Biochemist: How does a binder grip a surface that mixes exposed strand backbone and small hydrophobic patches with charged side chains? The target is an ACT domain-containing protein from Archangium sp., and the binder is a helical minibinder of 92 residues.

Target: VEGSWIVSRERAFEARPLMGLACERGLARVELLGMESRPELAAELTGLLAELNVSVDLLSHTCETLGTARADMVFTLPEDDLRRGRQRLEQLVESLGASAMRVSNGLAKVSLVGIGLRSDPGIAAHLCRTLAQQGIAVSGLGMSELRMSCLVDERKADQAICILHEAFGLSVGTPPVLEQSA

Starting binder: GEEELEREFDKKLKVIVEKNDSGDPVDFDQIVAASRLIANHEKLLKRFLPVLESVLERYKDKESDKDKEIYYNVKTIAIAVKRNIRKLEAAQ

Predicted starting complex, target first:
Amino acid sequence: VEGSWIVSRERAFEARPLMGLACERGLARVELLGMESRPELAAELTGLLAELNVSVDLLSHTCETLGTARADMVFTLPEDDLRRGRQRLEQLVESLGASAMRVSNGLAKVSLVGIGLRSDPGIAAHLCRTLAQQGIAVSGLGMSELRMSCLVDERKADQAICILHEAFGLSVGTPPVLEQSA
Amino acid sequence: GEEELEREFDKKLKVIVEKNDSGDPVDFDQIVAASRLIANHEKLLKRFLPVLESVLERYKDKESDKDKEIYYNVKTIAIAVKRNIRKLEAAQ
Repeated sequence: VEGSWIVSRERAFEARPLMGLACERGLARVELLGMESRPELAAELTGLLAELNVSVDLLSHTCETLGTARADMVFTLPEDDLRRGRQRLEQLVESLGASAMRVSNGLAKVSLVGIGLRSDPGIAAHLCRTLAQQGIAVSGLGMSELRMSCLVDERKADQAICILHEAFGLSVGTPPVLEQSA
Repeated sequence: GEEELEREFDKKLKVIVEKNDSGDPVDFDQIVAASRLIANHEKLLKRFLPVLESVLERYKDKESDKDKEIYYNVKTIAIAVKRNIRKLEAAQ
């Protein structure tokens, strides 16, 4: 199990709360594309996910403005859970009127964990710039008060962890990556 | 207009067919874009469906995880195209 950790970054960010990295592997992203926008969409999707006992992350809902009220819904979940629920999710393409469902496997979620992350927009910019400089594509970004998460190719996850650990000053006097299992 | 829509679809379709015929990897984004463009146009949907079926036939027995992902993703577009054809026929 991938863990998380909290460290002091006094050298680089003296006034900042503890900050650490977490990594979760074996993820898939599901995109339900081009549905007719209506208030029931999220409820129908989350209801099915609850019936499957599947917890999702990075769920988003967007409206398309191509002359129709079209909506996309995107979420991530463990690959094992997707495999278990695949047939039920395919049925949603029909019932929700989606134009397509794209499944992208082989993803990892790398998260920066700390207090006040949303209040400093420079953190997101630094994270994205650092990953871009190493050619690591980010296929999803989520932010909360305590966590900033990005989706990367699972094969690049160790690289992403190492470069972010260094870029945020987390490696001073410690191993390259500190992880704590729950 | 309708003539501009069909011209745009023809351009997308040509690329999809060329990649499929040559054996090059199909581009899922181009297939999605074509499907979205013509979602309400029964004539164009009916022209698209055989192309989707040809792509699915090419990929159905491939074993790599990447090729299976392509097959699965394109299958959902074929489902949507068939649904849209049925919806438009019923509205006549």

Structural biologist: The structures and binding effects may be plausible, but all are computed rather than measured. The binder uses its second and fourth helices. Its Glu69, Asn73, Thr76 and Arg83 hydrogen-bond to target backbone, while its Phe28 and Asp29 meet target Arg102.

Biochemist: What does binder Val26 to Leu do?

Structural biologist: It ranks better and becomes the reference, the design to beat. Neither side chain makes steady target contact from this loop. Elsewhere, binder Arg36 gains contact with target Arg70, and binder Thr76 with target Ala100, so the benefit may be indirect.

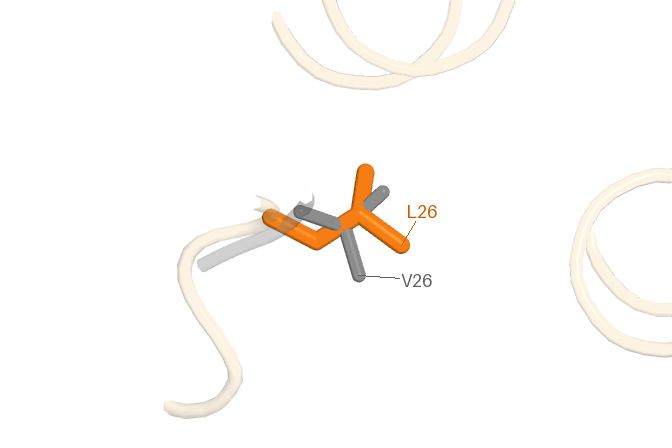
Binder Val26 to Leu, with no target residue near enough to draw; close-ups show old side chains gray, new ones orange and target residues blue. These views use one predicted model apiece and draw its polar contacts as dashes; a bond that most other predictions lack is treated as absent in the text.

Biochemist: And Thr76 to Ser, in the binder's fourth helix?

Structural biologist: Predicted binding is unchanged, so threonine stays. Serine lacks a methyl group and loses target Val93, but keeps the hydrogen bond to target Met101's backbone. New contacts from binder Lys75 and Ile79 to target Glu90 may compensate.

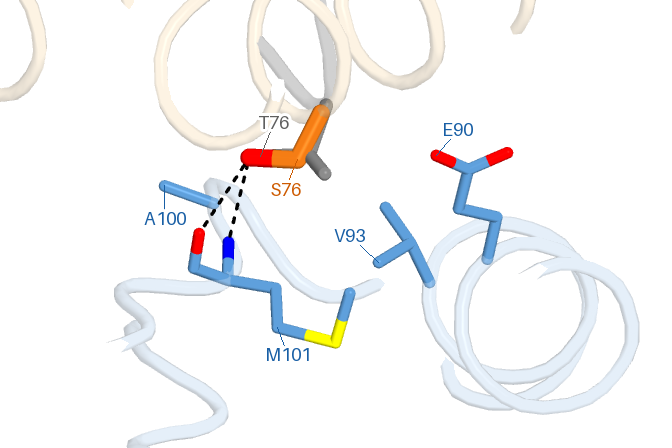
Binder Thr76 to Ser, with target Glu90, Val93, Ala100 and Met101.

Biochemist: What about Val32 to Ala, in the binder's second helix?

Structural biologist: It ranks about the same and is not kept. Valine rests against target Ala100, which alanine only grazes. Binder Thr76 also loses that residue, while binder Phe28 gains target Leu33, perhaps evening things out.

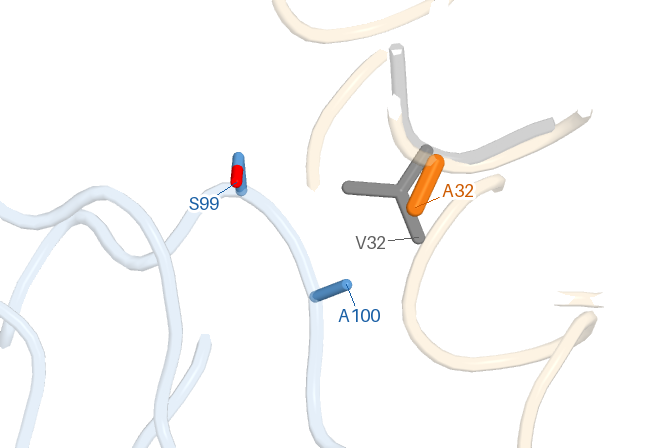
Binder Val32 to Ala, with target Ser99 and Ala100.

Biochemist: And Ser35 to Asp, on that same helix?

Structural biologist: Computed binding goes down sharply, so serine stays. Either residue only brushes target Ser99. Contacts shift elsewhere: both that came with Leu26 disappear, and target Glu94 trades its salt bridge with binder Arg86 for one with Arg83. A carboxylate may be costly to shield from water here, though the local contacts don't establish that.

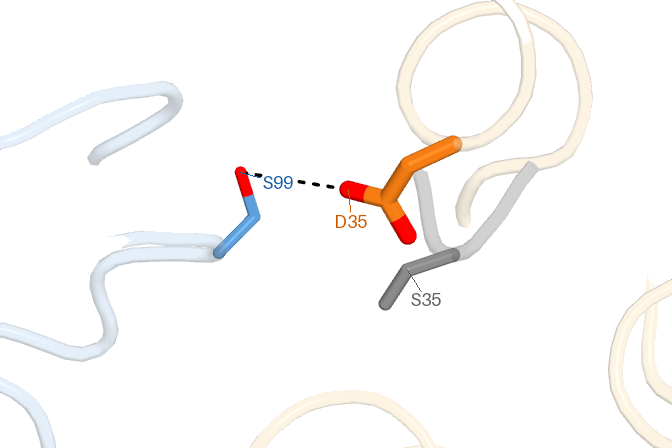
Binder Ser35 to Asp, beside target Ser99.

Biochemist: How does binder Val32 to Tyr fare?

Structural biologist: This variant is more likely to bind, by the model, and becomes the reference. Where valine reaches only target Ala100, tyrosine also lies against Leu33 and Ser99, and binder Phe28 gains Leu33 too. The broad ring probably covers these strands more fully.

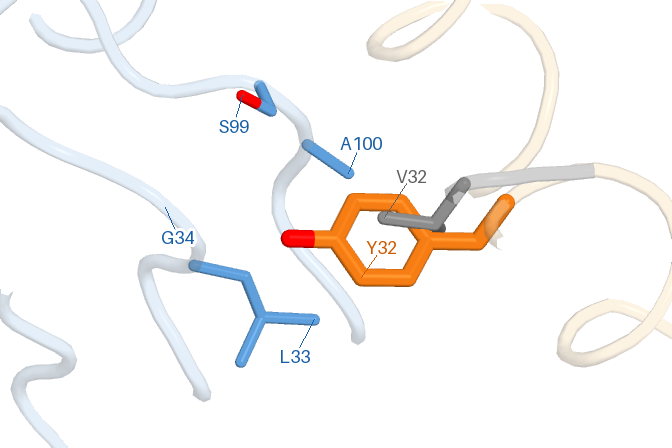
Binder Val32 to Tyr, with target Leu33, Gly34, Ser99 and Ala100.

Biochemist: With Tyr32 present, what does binder Thr76 to Ser do?

Structural biologist: Again the ranking holds steady, and threonine remains. Serine gives up target Val93 but retains Ala100 and Met101, while binder Ile79 picks up target Glu90. The preserved backbone hydrogen bond may matter more than the methyl group.

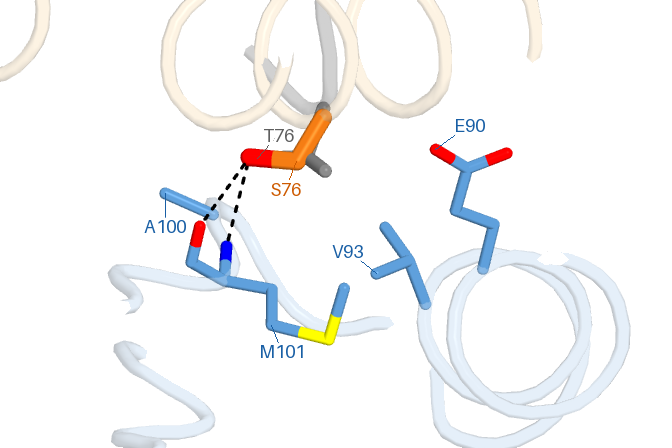
Binder Thr76 to Ser, near target Glu90, Val93, Ala100 and Met101.

Biochemist: What about Tyr72 to Glu, in the binder's fourth helix?

Structural biologist: Computed binding stays level, so tyrosine is retained. The ring leans on the target's Arg86. Glutamate keeps that contact and adds a salt bridge and a backbone hydrogen bond, but sits near target Glu90, whose repulsion may cancel the gain.

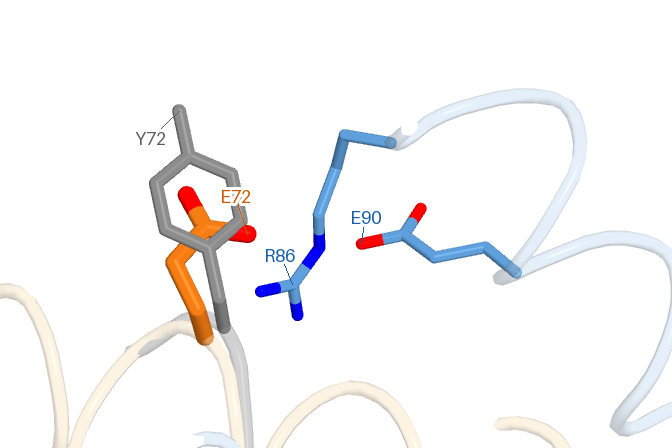
Binder Tyr72 to Glu, with target Arg86 and Glu90.

Biochemist: And Phe28 to Leu, in the binder's second helix?

Structural biologist: It ranks far worse, and phenylalanine stays. The ring touches target Leu33, Ala100 and Arg102, whereas with leucine the binder cannot be placed with confidence. A smaller, branched side chain plausibly fails to span that patch, but there is no reliable structure to show it.

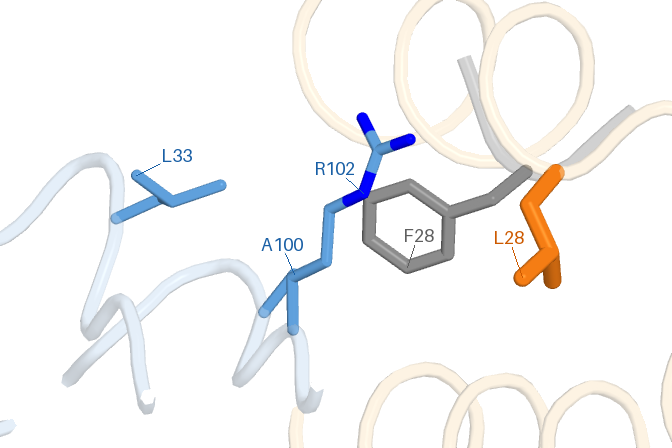
Binder Phe28 to Leu, with target Leu33, Ala100 and Arg102.

Biochemist: What comes of Leu13 to Glu, in the binder's first helix?

Structural biologist: The variant is about as likely to bind, by the model, and is set aside. The replacement adds a charge, but neither residue steadily touches the target.

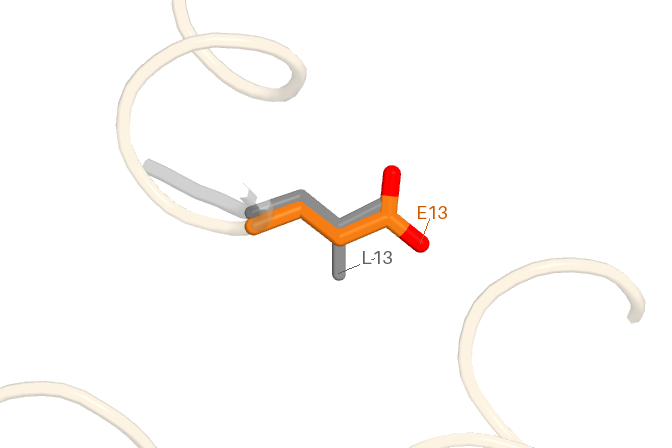
Binder Leu13 to Glu, with no target residue close enough to show.

Biochemist: And Arg7 to Lys, on the same helix?

Structural biologist: Predicted binding is unchanged, as is the reference. The positive charge is conserved, and neither side chain has a steady target partner.

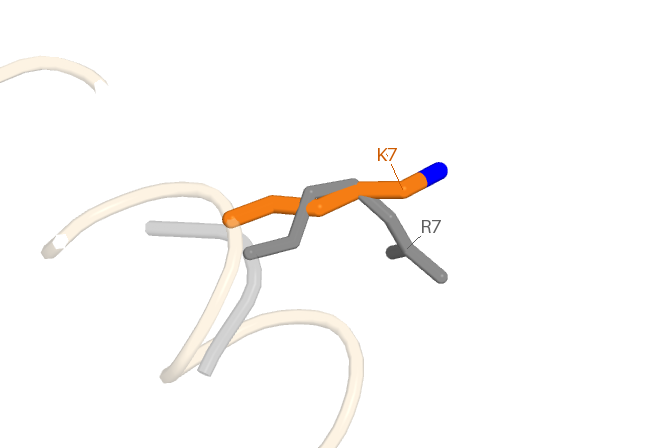
Binder Arg7 to Lys, with no target residue in drawing range.

Biochemist: How about Ile70 to Phe, in the binder's fourth helix?

Structural biologist: It ties with the reference and is not adopted. Although this helix meets the target, neither residue holds a contact there. Binder Phe28 loses target Ala100, at no evident cost.

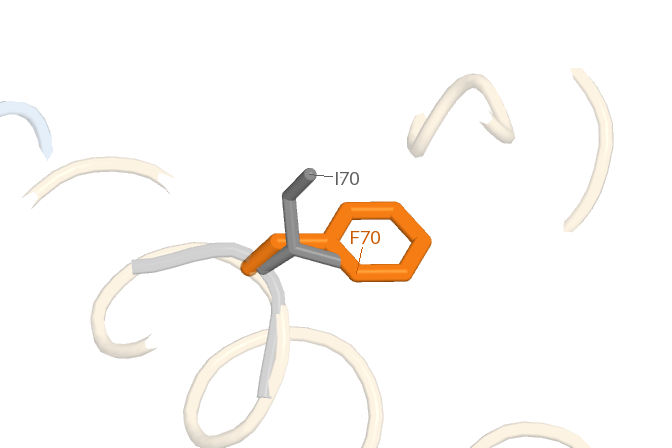
Binder Ile70 to Phe, with no target residue near enough to appear.

Biochemist: And Phe48 to Leu, in the binder's third helix?

Structural biologist: Computed binding is about the same, so phenylalanine remains. Both residues are hydrophobic, and neither engages the target consistently.

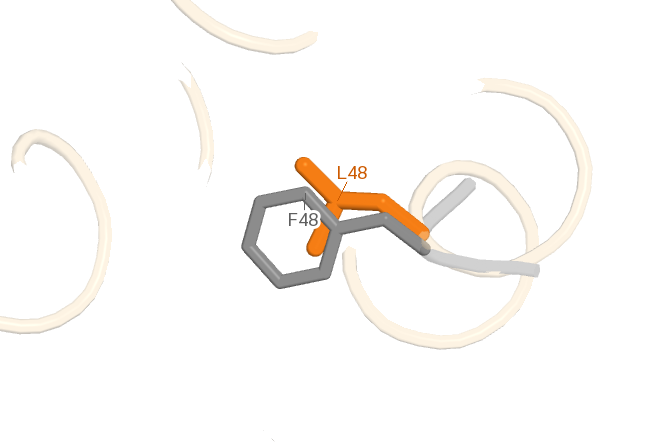
Binder Phe48 to Leu, with no target residue close enough to draw.

Biochemist: What does the binder's own Arg86 to Lys do?

Structural biologist: It ranks alongside the reference, which keeps arginine. Lysine loses the salt bridge from the fourth helix to target Glu94, suggesting that this pair contributes little.

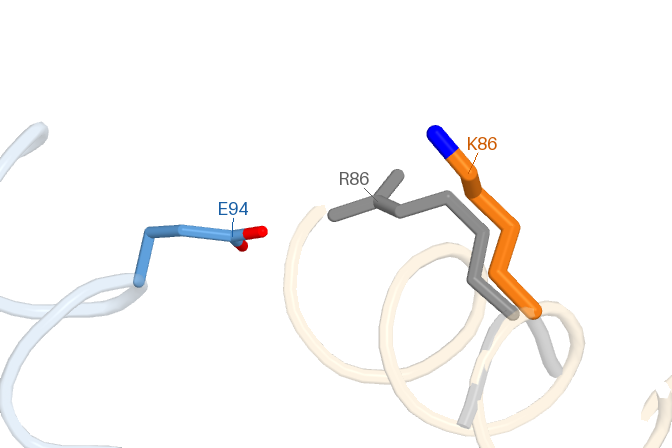
Binder Arg86 to Lys, with target Glu94.

Biochemist: And Arg36 to Glu, in the binder's second helix?

Structural biologist: Predicted binding is unchanged, and the replacement is dropped. Arginine lies against target Arg70 despite their like charges, while glutamate forms a salt bridge with it. Water may screen both interactions, or the bridge may merely offset the lost packing.

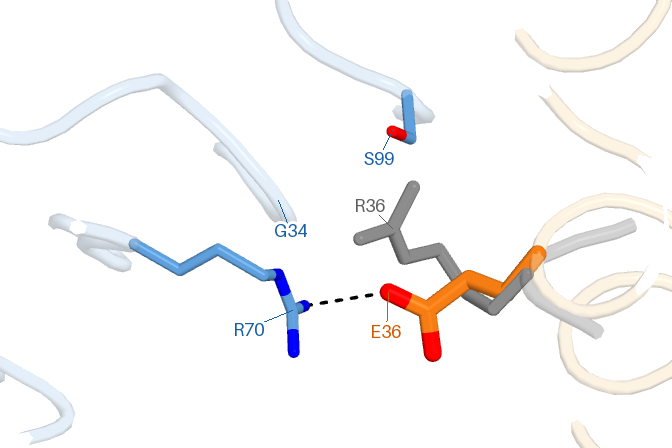
Binder Arg36 to Glu, with target Gly34, Arg70 and Ser99.

Biochemist: What about binder Tyr32 to Gln?

Structural biologist: Predicted binding is reduced, so tyrosine stays. Glutamine hydrogen-bonds to target Ser99 but gives up the ring's packing across Leu33, Ser99 and Ala100. Binder Glu69 also loses its hydrogen bond to target Asn105's backbone. The new polar contact apparently cannot repay those losses.

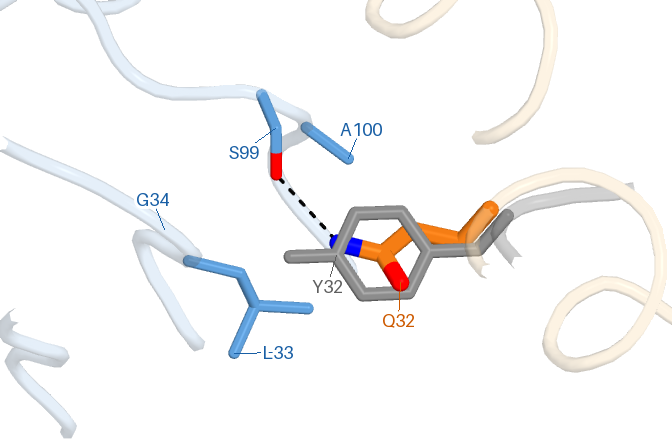
Binder Tyr32 to Gln, with target Leu33, Gly34, Ser99 and Ala100.

Biochemist: Which design is best overall?

Structural biologist: The one carrying Val26 to Leu and Val32 to Tyr. It ranks better than the start, and its interface is predicted with confidence.

Final binder: GEEELEREFDKKLKVIVEKNDSGDPLDFDQIYAASRLIANHEKLLKRFLPVLESVLERYKDKESDKDKEIYYNVKTIAIAVKRNIRKLEAAQ

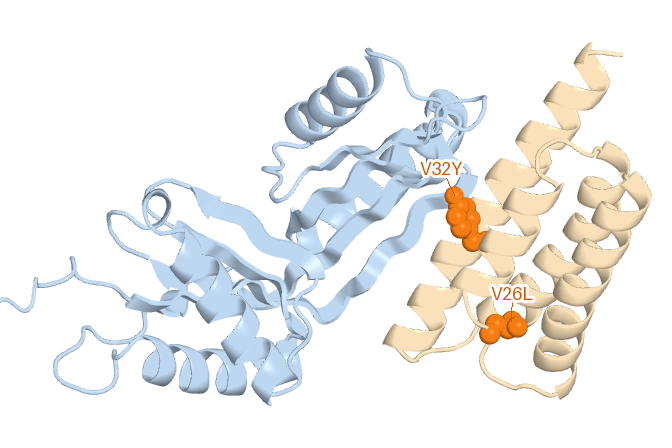
The final complex, with the target pale blue, the binder pale orange and side chains that differ from the start as orange spheres.

Biochemist: So what does this target want from a binder?

Structural biologist: The predictions favor aromatic rings at binder positions 28 and 32, covering the strand surface around target Leu33 and Ala100. At 32, tyrosine outranks both valine and glutamine. Leucine is preferred to valine at 26, probably indirectly.

The favored design also keeps hydrogen bonds from binder Glu69, Asn73, Thr76 and Arg83 to target backbone. Of these only position 76 is varied, and either small hydroxyl side chain serves. New salt bridges from binder positions 36 and 72 bring no predicted gain, and the one from 86 seems dispensable. In the binder, the predictions argue against glutamine at 32 and, most strongly, leucine at 28 and aspartate at 35.